# Shaping a nanobody against a death-on-curing toxin

The target is a death-on-curing family toxin from a type II toxin-antitoxin system of Alphaproteobacteria. Its binding site combines helices bearing charged and nonpolar side chains with an acidic strand and loop.

Target sequence: MGKRHYRVTWPDALRGHEEALRDGAASGILNENSVRSALARPYHGYHRFIHEKAAALVHGVATNHGFADGNKRTSLYLVELLLQRSGYELVEDDMAVADTIVAVAAGDIDYEALAQWFRERVVRAEGV

Starting nanobody sequence: QVQLVESGGGMVQPGGSLRLSCAASGFSFRYRDMSWVRRAPGKGPEWVSVIISYEGTTSYADSVEGRFTISRDNAKNTLYLQMNSLKPEDTALYYCARAWFDDGKLFYLYWGQGTQVTVSS

Backbone model:
Amino acid sequence: MGKRHYRVTWPDALRGHEEALRDGAASGILNENSVRSALARPYHGYHRFIHEKAAALVHGVATNHGFADGNKRTSLYLVELLLQRSGYELVEDDMAVADTIVAVAAGDIDYEALAQWFRERVVRAEGV
Amino acid sequence: QVQLVESGGGMVQPGGSLRLSCAASGFSFRYRDMSWVRRAPGKGPEWVSVIISYEGTTSYADSVEGRFTISRDNAKNTLYLQMNSLKPEDTALYYCARAWFDDGKLFYLYWGQGTQVTVSS
């Protein structure tokens, strides 16, 4: 498995959820095990490439309903953390990202389609 | 690590102008929707303005429209708020925030520390 990819943690998920709540969003953890399972998914099975890990993470968090509210926003926070800490960036405008995450949460985009979507939009953050 | 650092606040007379800046780092600023939010003494957060990364569309709260202009410089990863014709009711702590629209409602994914604007005679 690619050891150079950042491993997203439970504290990261809680921090992302806390940031989502600063504007008065509904709070609560409905199923801690569902969130923890979603966080582990990128690192189980065959997810060698960053776009596969990103897709597994977003699909897991956005569809597992572990938080009462803010699952889509938490999935965005976490995937951006994964990409940034792993040396990558998502080159797509927020409107299109939002539409895609909504579609994932609605079941209109499956893991395979989401992995391809990330493959087309995730690039190395070369900095220089 | 995401950072948003606001600057450019200060004291100004009514009718005066200020330009706020927000230096962004740790994320792909050019592709992100950005917002200014303010908090007046004893009040909760009030949306001021937003700039959409796609096509650069801007929108303003009624209370500031025509007086404030949001802009961005993607090459410098910097968000701006030009504030003209300032009024005492504009006195507040001004925050730079990453905006996110969900079901037509505006949310803020992360915030800066804020810069104080005080408009007094």

Nothing here has been assayed: structures and binding effects alike are predictions. Numbering runs sequentially along each chain, without an antibody scheme.

The starting nanobody is the current lead until a mutant beats it. Of its binding loops, CDR1 and CDR2 meet the target's Glu89 to Asp94 stretch, while CDR3 reaches the helices.

## 1. D33T/L109D

Problem: Is D33T/L109D predicted to outperform the current lead at binding?

Solution: No, it underperforms badly. In the lead, CDR1's Asp33 sits against the like-charged target Asp94, and CDR3's Leu109 rests on target Arg73 and Leu76. The mutant cannot be placed reliably; charging a nonpolar contact may cost more than threonine saves in repulsion.

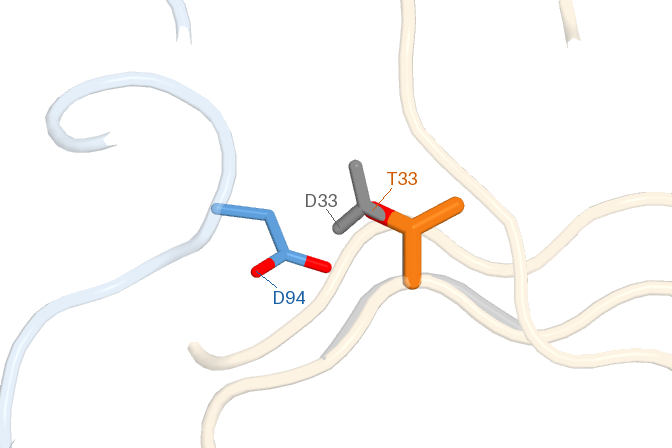
D33T overlaid on the earlier pose, with the old side chain gray, the new one orange and target Asp94 blue. These views use one predicted model apiece and draw its polar contacts as dashes; the text counts only contacts that most of the models share.

## 2. Y31R/I52S/W100F

Problem: Would Y31R/I52S/W100F make predicted binding worse or better?

Solution: Much worse, with no dependable pose. The lead's Tyr31 lies against target Val91 and Glu92, and its Trp100 covers a helical patch including Leu76, Ala98 and Ile101. CDR2's Ile52 has no steady contact, so altered aromatic packing is a plausible cause.

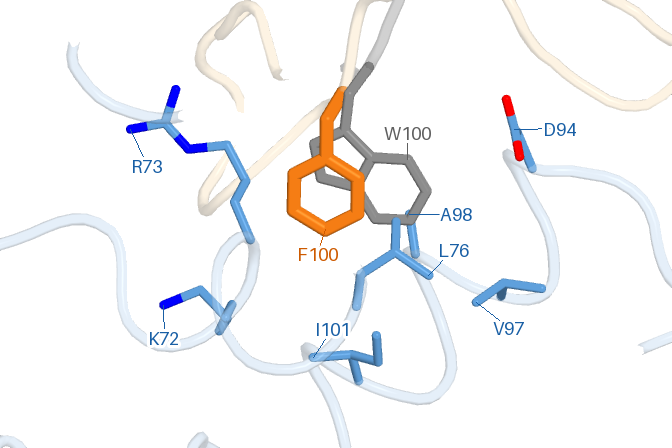
W100F among target Arg73, Leu76, Val97, Ala98 and Ile101.

## 3. Y31H/S53I/R98I

Problem: Imagine the current lead with only Y31H/S53I/R98I changed. How would its affinity compare?

Solution: Predicted affinity is far lower, and the pose is uncertain. Isoleucine can reproduce neither binder Ser53's hydrogen bond to target Asp93 nor binder Arg98's salt bridges to target Glu80 and Asp94. Histidine also offers CDR1 less packing surface than tyrosine.

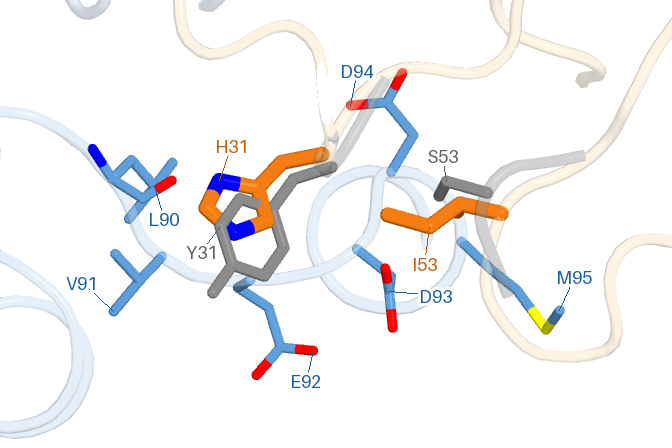
Y31H/S53I overlaid on the earlier pose, beside target Leu90 through Met95.

## 4. R32S/D102E

Problem: Does R32S/D102E improve predicted binding, or is it a liability?

Solution: It is a serious liability, leaving no reliable pose. The lead's Arg32 pairs with target Glu80 and Asp94 and hydrogen-bonds to the target backbone. Short, neutral serine probably sacrifices that network, whereas CDR3's glutamate retains the charge that pairs with target Lys72.

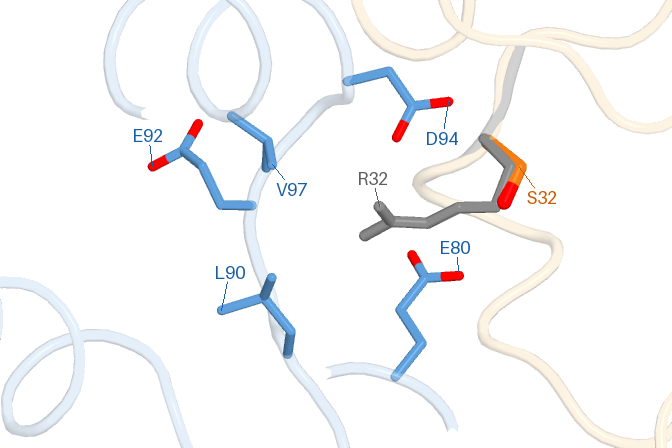
R32S overlaid on the earlier pose, near target Glu80, Leu90, Glu92 and Asp94.

## 5. S28T/Y108F

Problem: Would S28T/Y108F hurt the binder's grip?

Solution: Yes, it is predicted to weaken binding greatly. The lead's Ser28 hydrogen-bonds to target Glu89, and its Tyr108 backbone to target Asp23. Both bonds remain chemically possible, so these contacts do not explain why the mutant lacks a convincing pose.

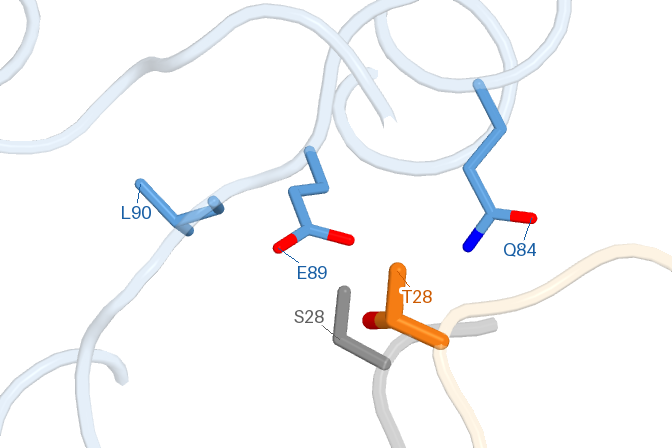
S28T beside target Gln84, Glu89 and Leu90.

## 6. G26S/S28G/Y54F

Problem: Does G26S/S28G/Y54F compromise recognition of the target?

Solution: Yes, predicted recognition suffers, and placement is uncertain. In the lead, Gly26 grazes target Gln84 and CDR2's Tyr54 leans on target Asp93. Losing binder Ser28 removes the hydroxyl that bonds to target Glu89, and relocating a glycine may change CDR1's flexibility.

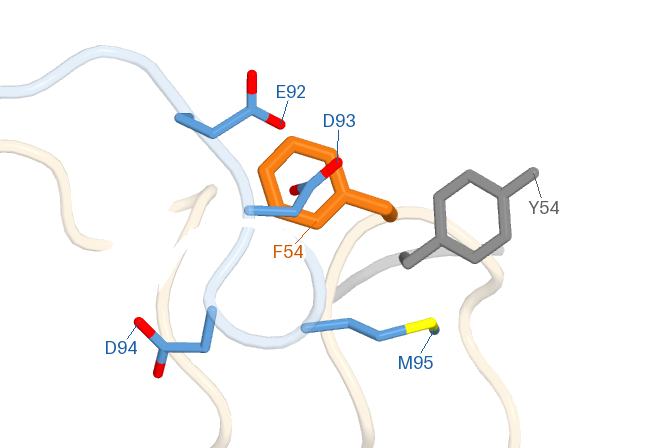
Y54F overlaid on the earlier pose, near target Glu92 through Met95.

## 7. W100L/D102M

Problem: Is W100L/D102M predicted to outperform the current lead at binding?

Solution: Yes, it outperforms and becomes the current lead. In CDR3, Leu100 keeps only target Leu76 from tryptophan's broad footprint, but Met102 now lies against target Lys72, Ala98 and Ile101. Binder Asp103 takes over the salt bridge to Lys72. The pair seems to share out the nonpolar patch while preserving charge pairing.

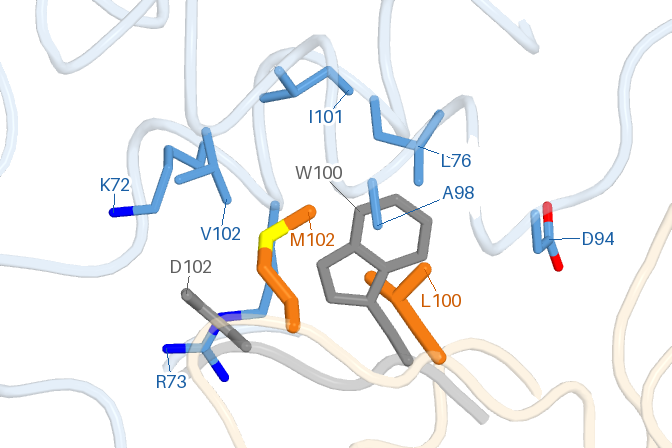
W100L/D102M against target Lys72, Leu76, Ala98 and Ile101.

## 8. R32Y/M102V

Problem: Would R32Y/M102V make predicted binding worse or better?

Solution: Much worse, without a trustworthy pose. Tyrosine cannot replace binder Arg32's salt bridges to target Glu80 and Asp94. Valine, shorter than methionine, may also fail to span target Lys72, Ala98 and Ile101.

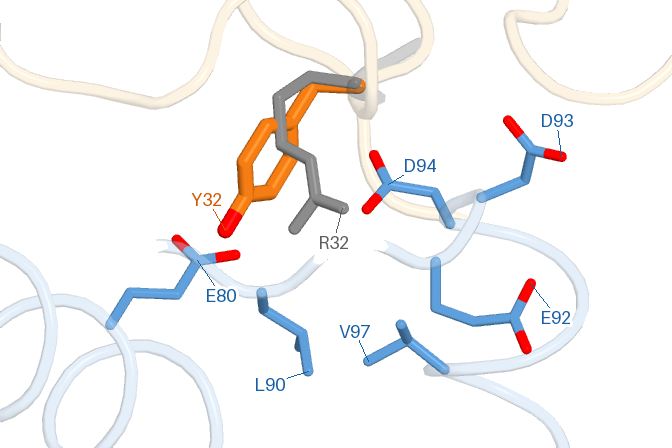
R32Y overlaid on the earlier pose, near target Glu80, Glu92 and Asp94.

## 9. A99N/M102Q

Problem: Suppose a mutant differs from the current lead only by A99N/M102Q. How would its affinity compare?

Solution: Computed affinity is far lower, and no clear pose emerges. CDR3's Ala99 only brushes target Asp94, and asparagine might crowd the loop. Glutamine roughly matches binder Met102 in length, but its polar amide probably suits target Ala98 and Ile101 poorly.

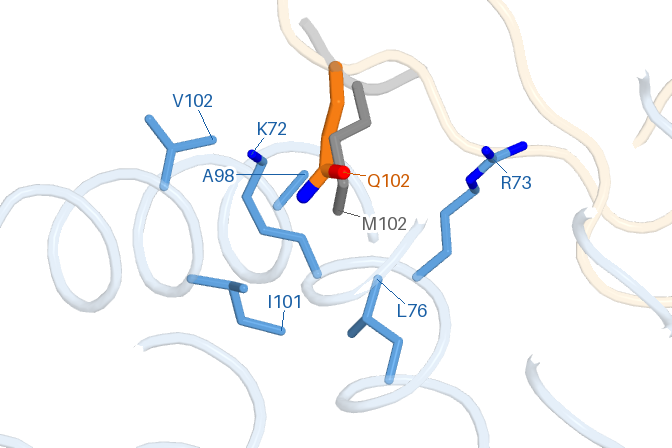
M102Q facing target Lys72, Ala98, Ile101 and Val102.

## 10. G26K/D33Y

Problem: Does G26K/D33Y improve predicted binding, or is it a liability?

Solution: It improves predicted binding, and both substitutions carry forward. Binder Tyr33 keeps the backbone hydrogen bond and packing with target Asp94 while removing a like-charge clash, a likely benefit. Binder Lys26 makes only glancing contact. The pose also shifts, bringing binder Val2 onto target Gln84 and binder Leu100 onto target Tyr77, so credit cannot be divided.

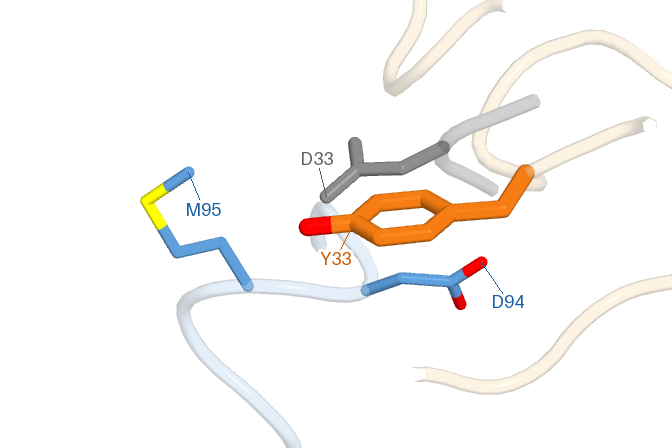
D33Y beside target Asp94 and Met95.

## 11. L100H/F107Y/L109P

Problem: Would L100H/F107Y/L109P hurt the binder's grip?

Solution: Yes, modelled binding weakens. In CDR3, His100 and Tyr107 add hydrogen bonds to target Glu80 and Arg73, respectively. However, Tyr107 loses target Ala20 and Leu76, binder Pro109 retains only target Tyr77, and binder Arg32 loses its Glu80 bridge. The new polar bonds apparently do not repay these losses.

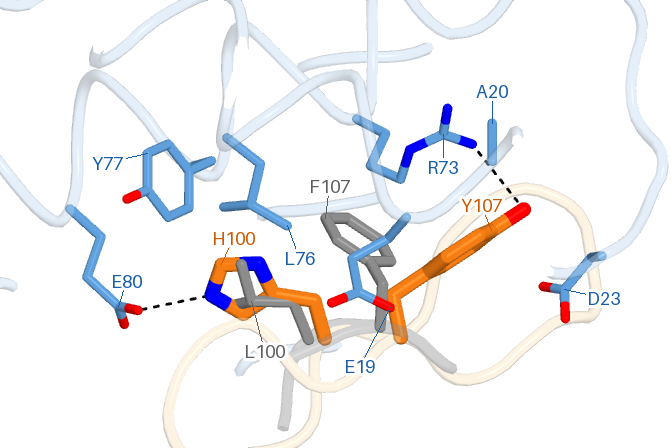
L100H/F107Y among target Glu19, Arg73, Leu76, Tyr77 and Glu80.

## 12. S28V/Y33F/L109Y

Problem: Does S28V/Y33F/L109Y compromise recognition of the target?

Solution: Yes, predicted recognition is severely compromised. Binder Val28 and Phe33 add packing with target Glu89 and Met95, respectively. Binder Tyr109 keeps target Tyr77 but trades Glu80 and Leu81 for Glu19, and the pose shifts. Its bulk may displace neighbors, since binder Leu100 loses Tyr77, but the contacts hardly explain so large a drop.

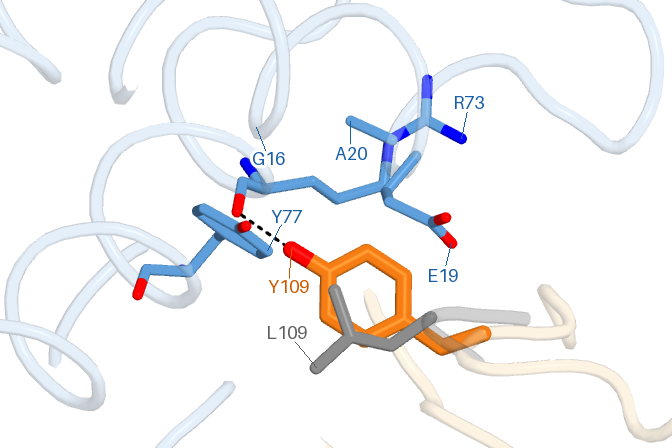
L109Y near target Glu19, Arg73 and Tyr77, with the old binder overlaid on the new pose.

## 13. K26I/I52T/Y108F

Problem: Is K26I/I52T/Y108F predicted to outperform the current lead at binding?

Solution: Yes, it outperforms and becomes the current lead. Binder Phe108 settles against target Asp23, while binder Ile26 makes scant contact and Thr52 nothing steady. The pose shifts, and the backbones of binder Ser25 and Phe27 hydrogen-bond to target Gln84, although binder Arg32 loses its bridge to target Glu80. The gain may be indirect. Y108F also appears in mutant 5, a warning against judging a substitution apart from its context.

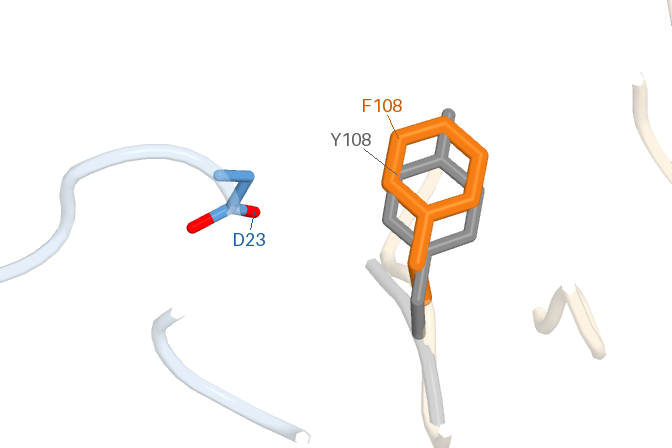
Y108F beside target Asp23, with the old binder overlaid on the new pose.

## 14. S28N/M102D

Problem: Would S28N/M102D make predicted binding worse or better?

Solution: Much worse. Binder Asp102 forms a salt bridge with target Lys72 but gives up methionine's packing against Ala98, Ile101 and Val102 of the target, probably a poor exchange. Binder Asn28 hydrogen-bonds to target Glu89 and Leu90, yet the nearby backbone bonds to target Gln84 disappear.

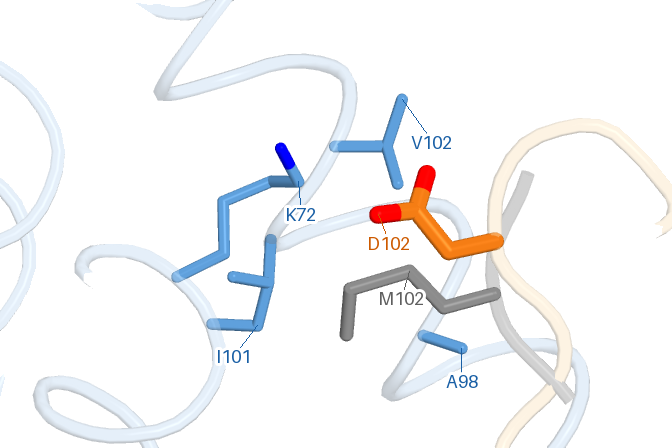
M102D facing target Lys72, Ala98, Ile101 and Val102.

## 15. S28T/Y33D

Problem: Imagine the current lead carrying S28T/Y33D. How would its affinity compare?

Solution: Expected affinity is lower. Binder Asp33 loses tyrosine's hydrogen bond to target Asp93 and again puts negative charge beside target Asp94. Binder Thr28 loses serine's bond to the target Leu90 backbone, and the bonds to target Gln84 vanish too. Either substitution could contribute.

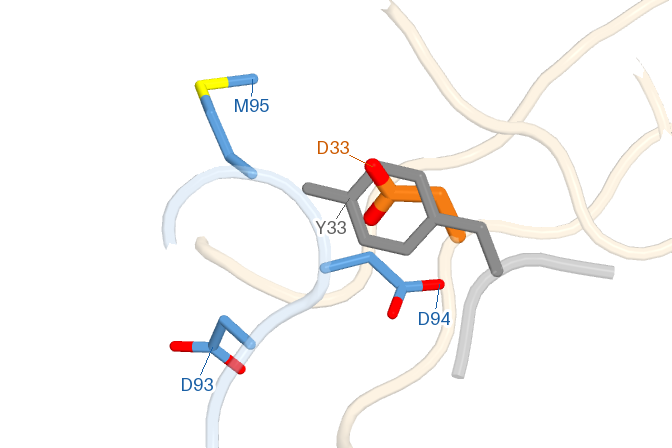
Y33D beside target Asp93, Asp94 and Met95.

## 16. L100M/F107L

Problem: Does L100M/F107L improve predicted binding, or is it a liability?

Solution: It is a liability. Binder Met100 swaps target Ala98 for Val97, and binder Leu107 still meets target Arg73. These local differences explain little; the cost may lie in and around CDR1, where hydrogen bonds to target Gln84 and Asp93 are lost.

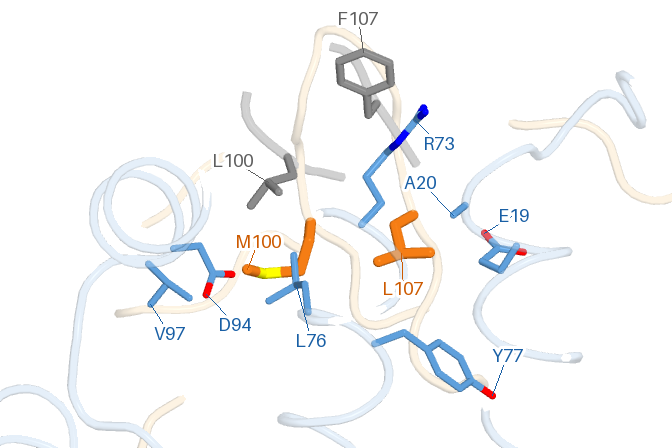
L100M/F107L near target Arg73, Leu76, Asp94 and Val97.

## 17. L100V/L109H

Problem: Would L100V/L109H hurt the binder's grip?

Solution: Yes, predicted binding weakens sharply. Binder Val100 keeps target Leu76 but no longer reaches Asp94 or Ala98. Binder His109 keeps target Arg73 but loses Leu76 and Tyr77. A shorter side chain and a more polar one seem to cover the helices less well than the leucines.

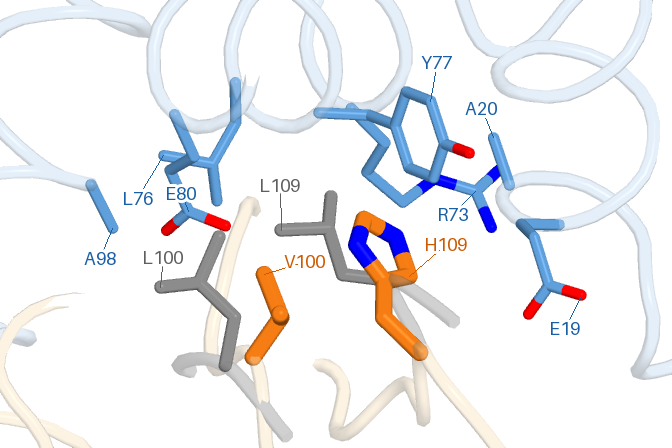
L100V/L109H against target Arg73, Leu76, Tyr77 and Ala98.

## 18. F27H/Y31N/S53K

Problem: Does F27H/Y31N/S53K compromise recognition of the target?

Solution: Yes, modelled recognition falls steeply. The lead's Phe27 nestles among target Gln84, Gly87, Glu89, Ala125 and Val128, while its Tyr31 lines target Val91 through Asp93. Their smaller, more polar replacements hardly reach the target. A salt bridge from binder Lys53 to target Asp93 apparently cannot compensate.

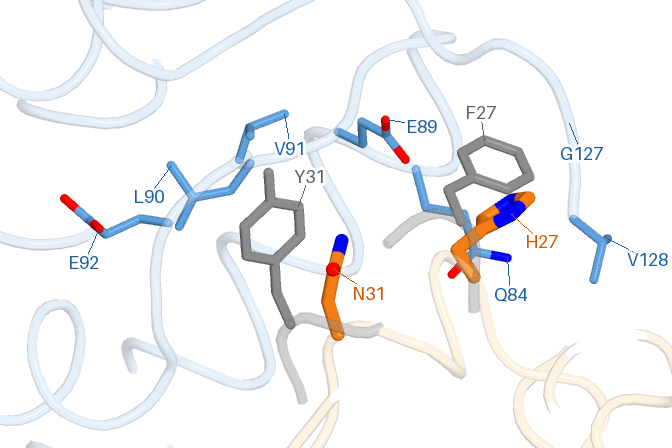
F27H/Y31N near target Gln84, Glu89, Val91, Glu92 and Val128.

## What this target wants

The best design overall is mutant 13, predicted to bind far better than the start. It carries G26I/D33Y/I52T/W100L/D102M/Y108F.

Final nanobody sequence: QVQLVESGGGMVQPGGSLRLSCAASIFSFRYRYMSWVRRAPGKGPEWVSVITSYEGTTSYADSVEGRFTISRDNAKNTLYLQMNSLKPEDTALYYCARALFMDGKLFFLYWGQGTQVTVSS

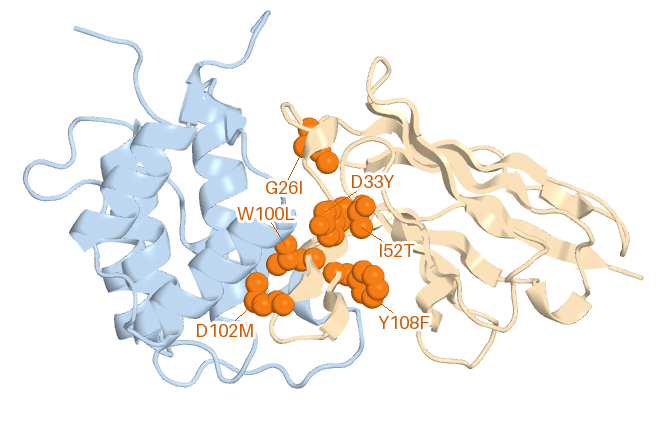
The final complex, with the target pale blue, the binder pale orange and side chains that differ from the start as orange spheres.

Because every mutant combines substitutions, preferences at single positions are inferences.

Along the target's acidic strand and loop, the predictions favor aromatic packing from binder Phe27, Tyr31 and Tyr33, with small hydrogen-bonding serines at 28 and 53. They also favor keeping binder Arg32 and Arg98 opposite target Asp94, with Arg98 also bridging to target Glu80, and preserving the backbone bonds to target Gln84.

On the helices, they favor nonpolar CDR3 side chains of suitable shape: Leu100 and Leu109 around target Leu76, Phe107 against target Arg73, and the long Met102 across target Ala98, Ile101 and Val102. Binder Asp103 then supplies the partner for target Lys72.

The predictions disfavor an acid at binder position 33, removal of either arginine, smaller replacements for the CDR1 aromatics, and trading nonpolar packing for an extra hydrogen bond or salt bridge.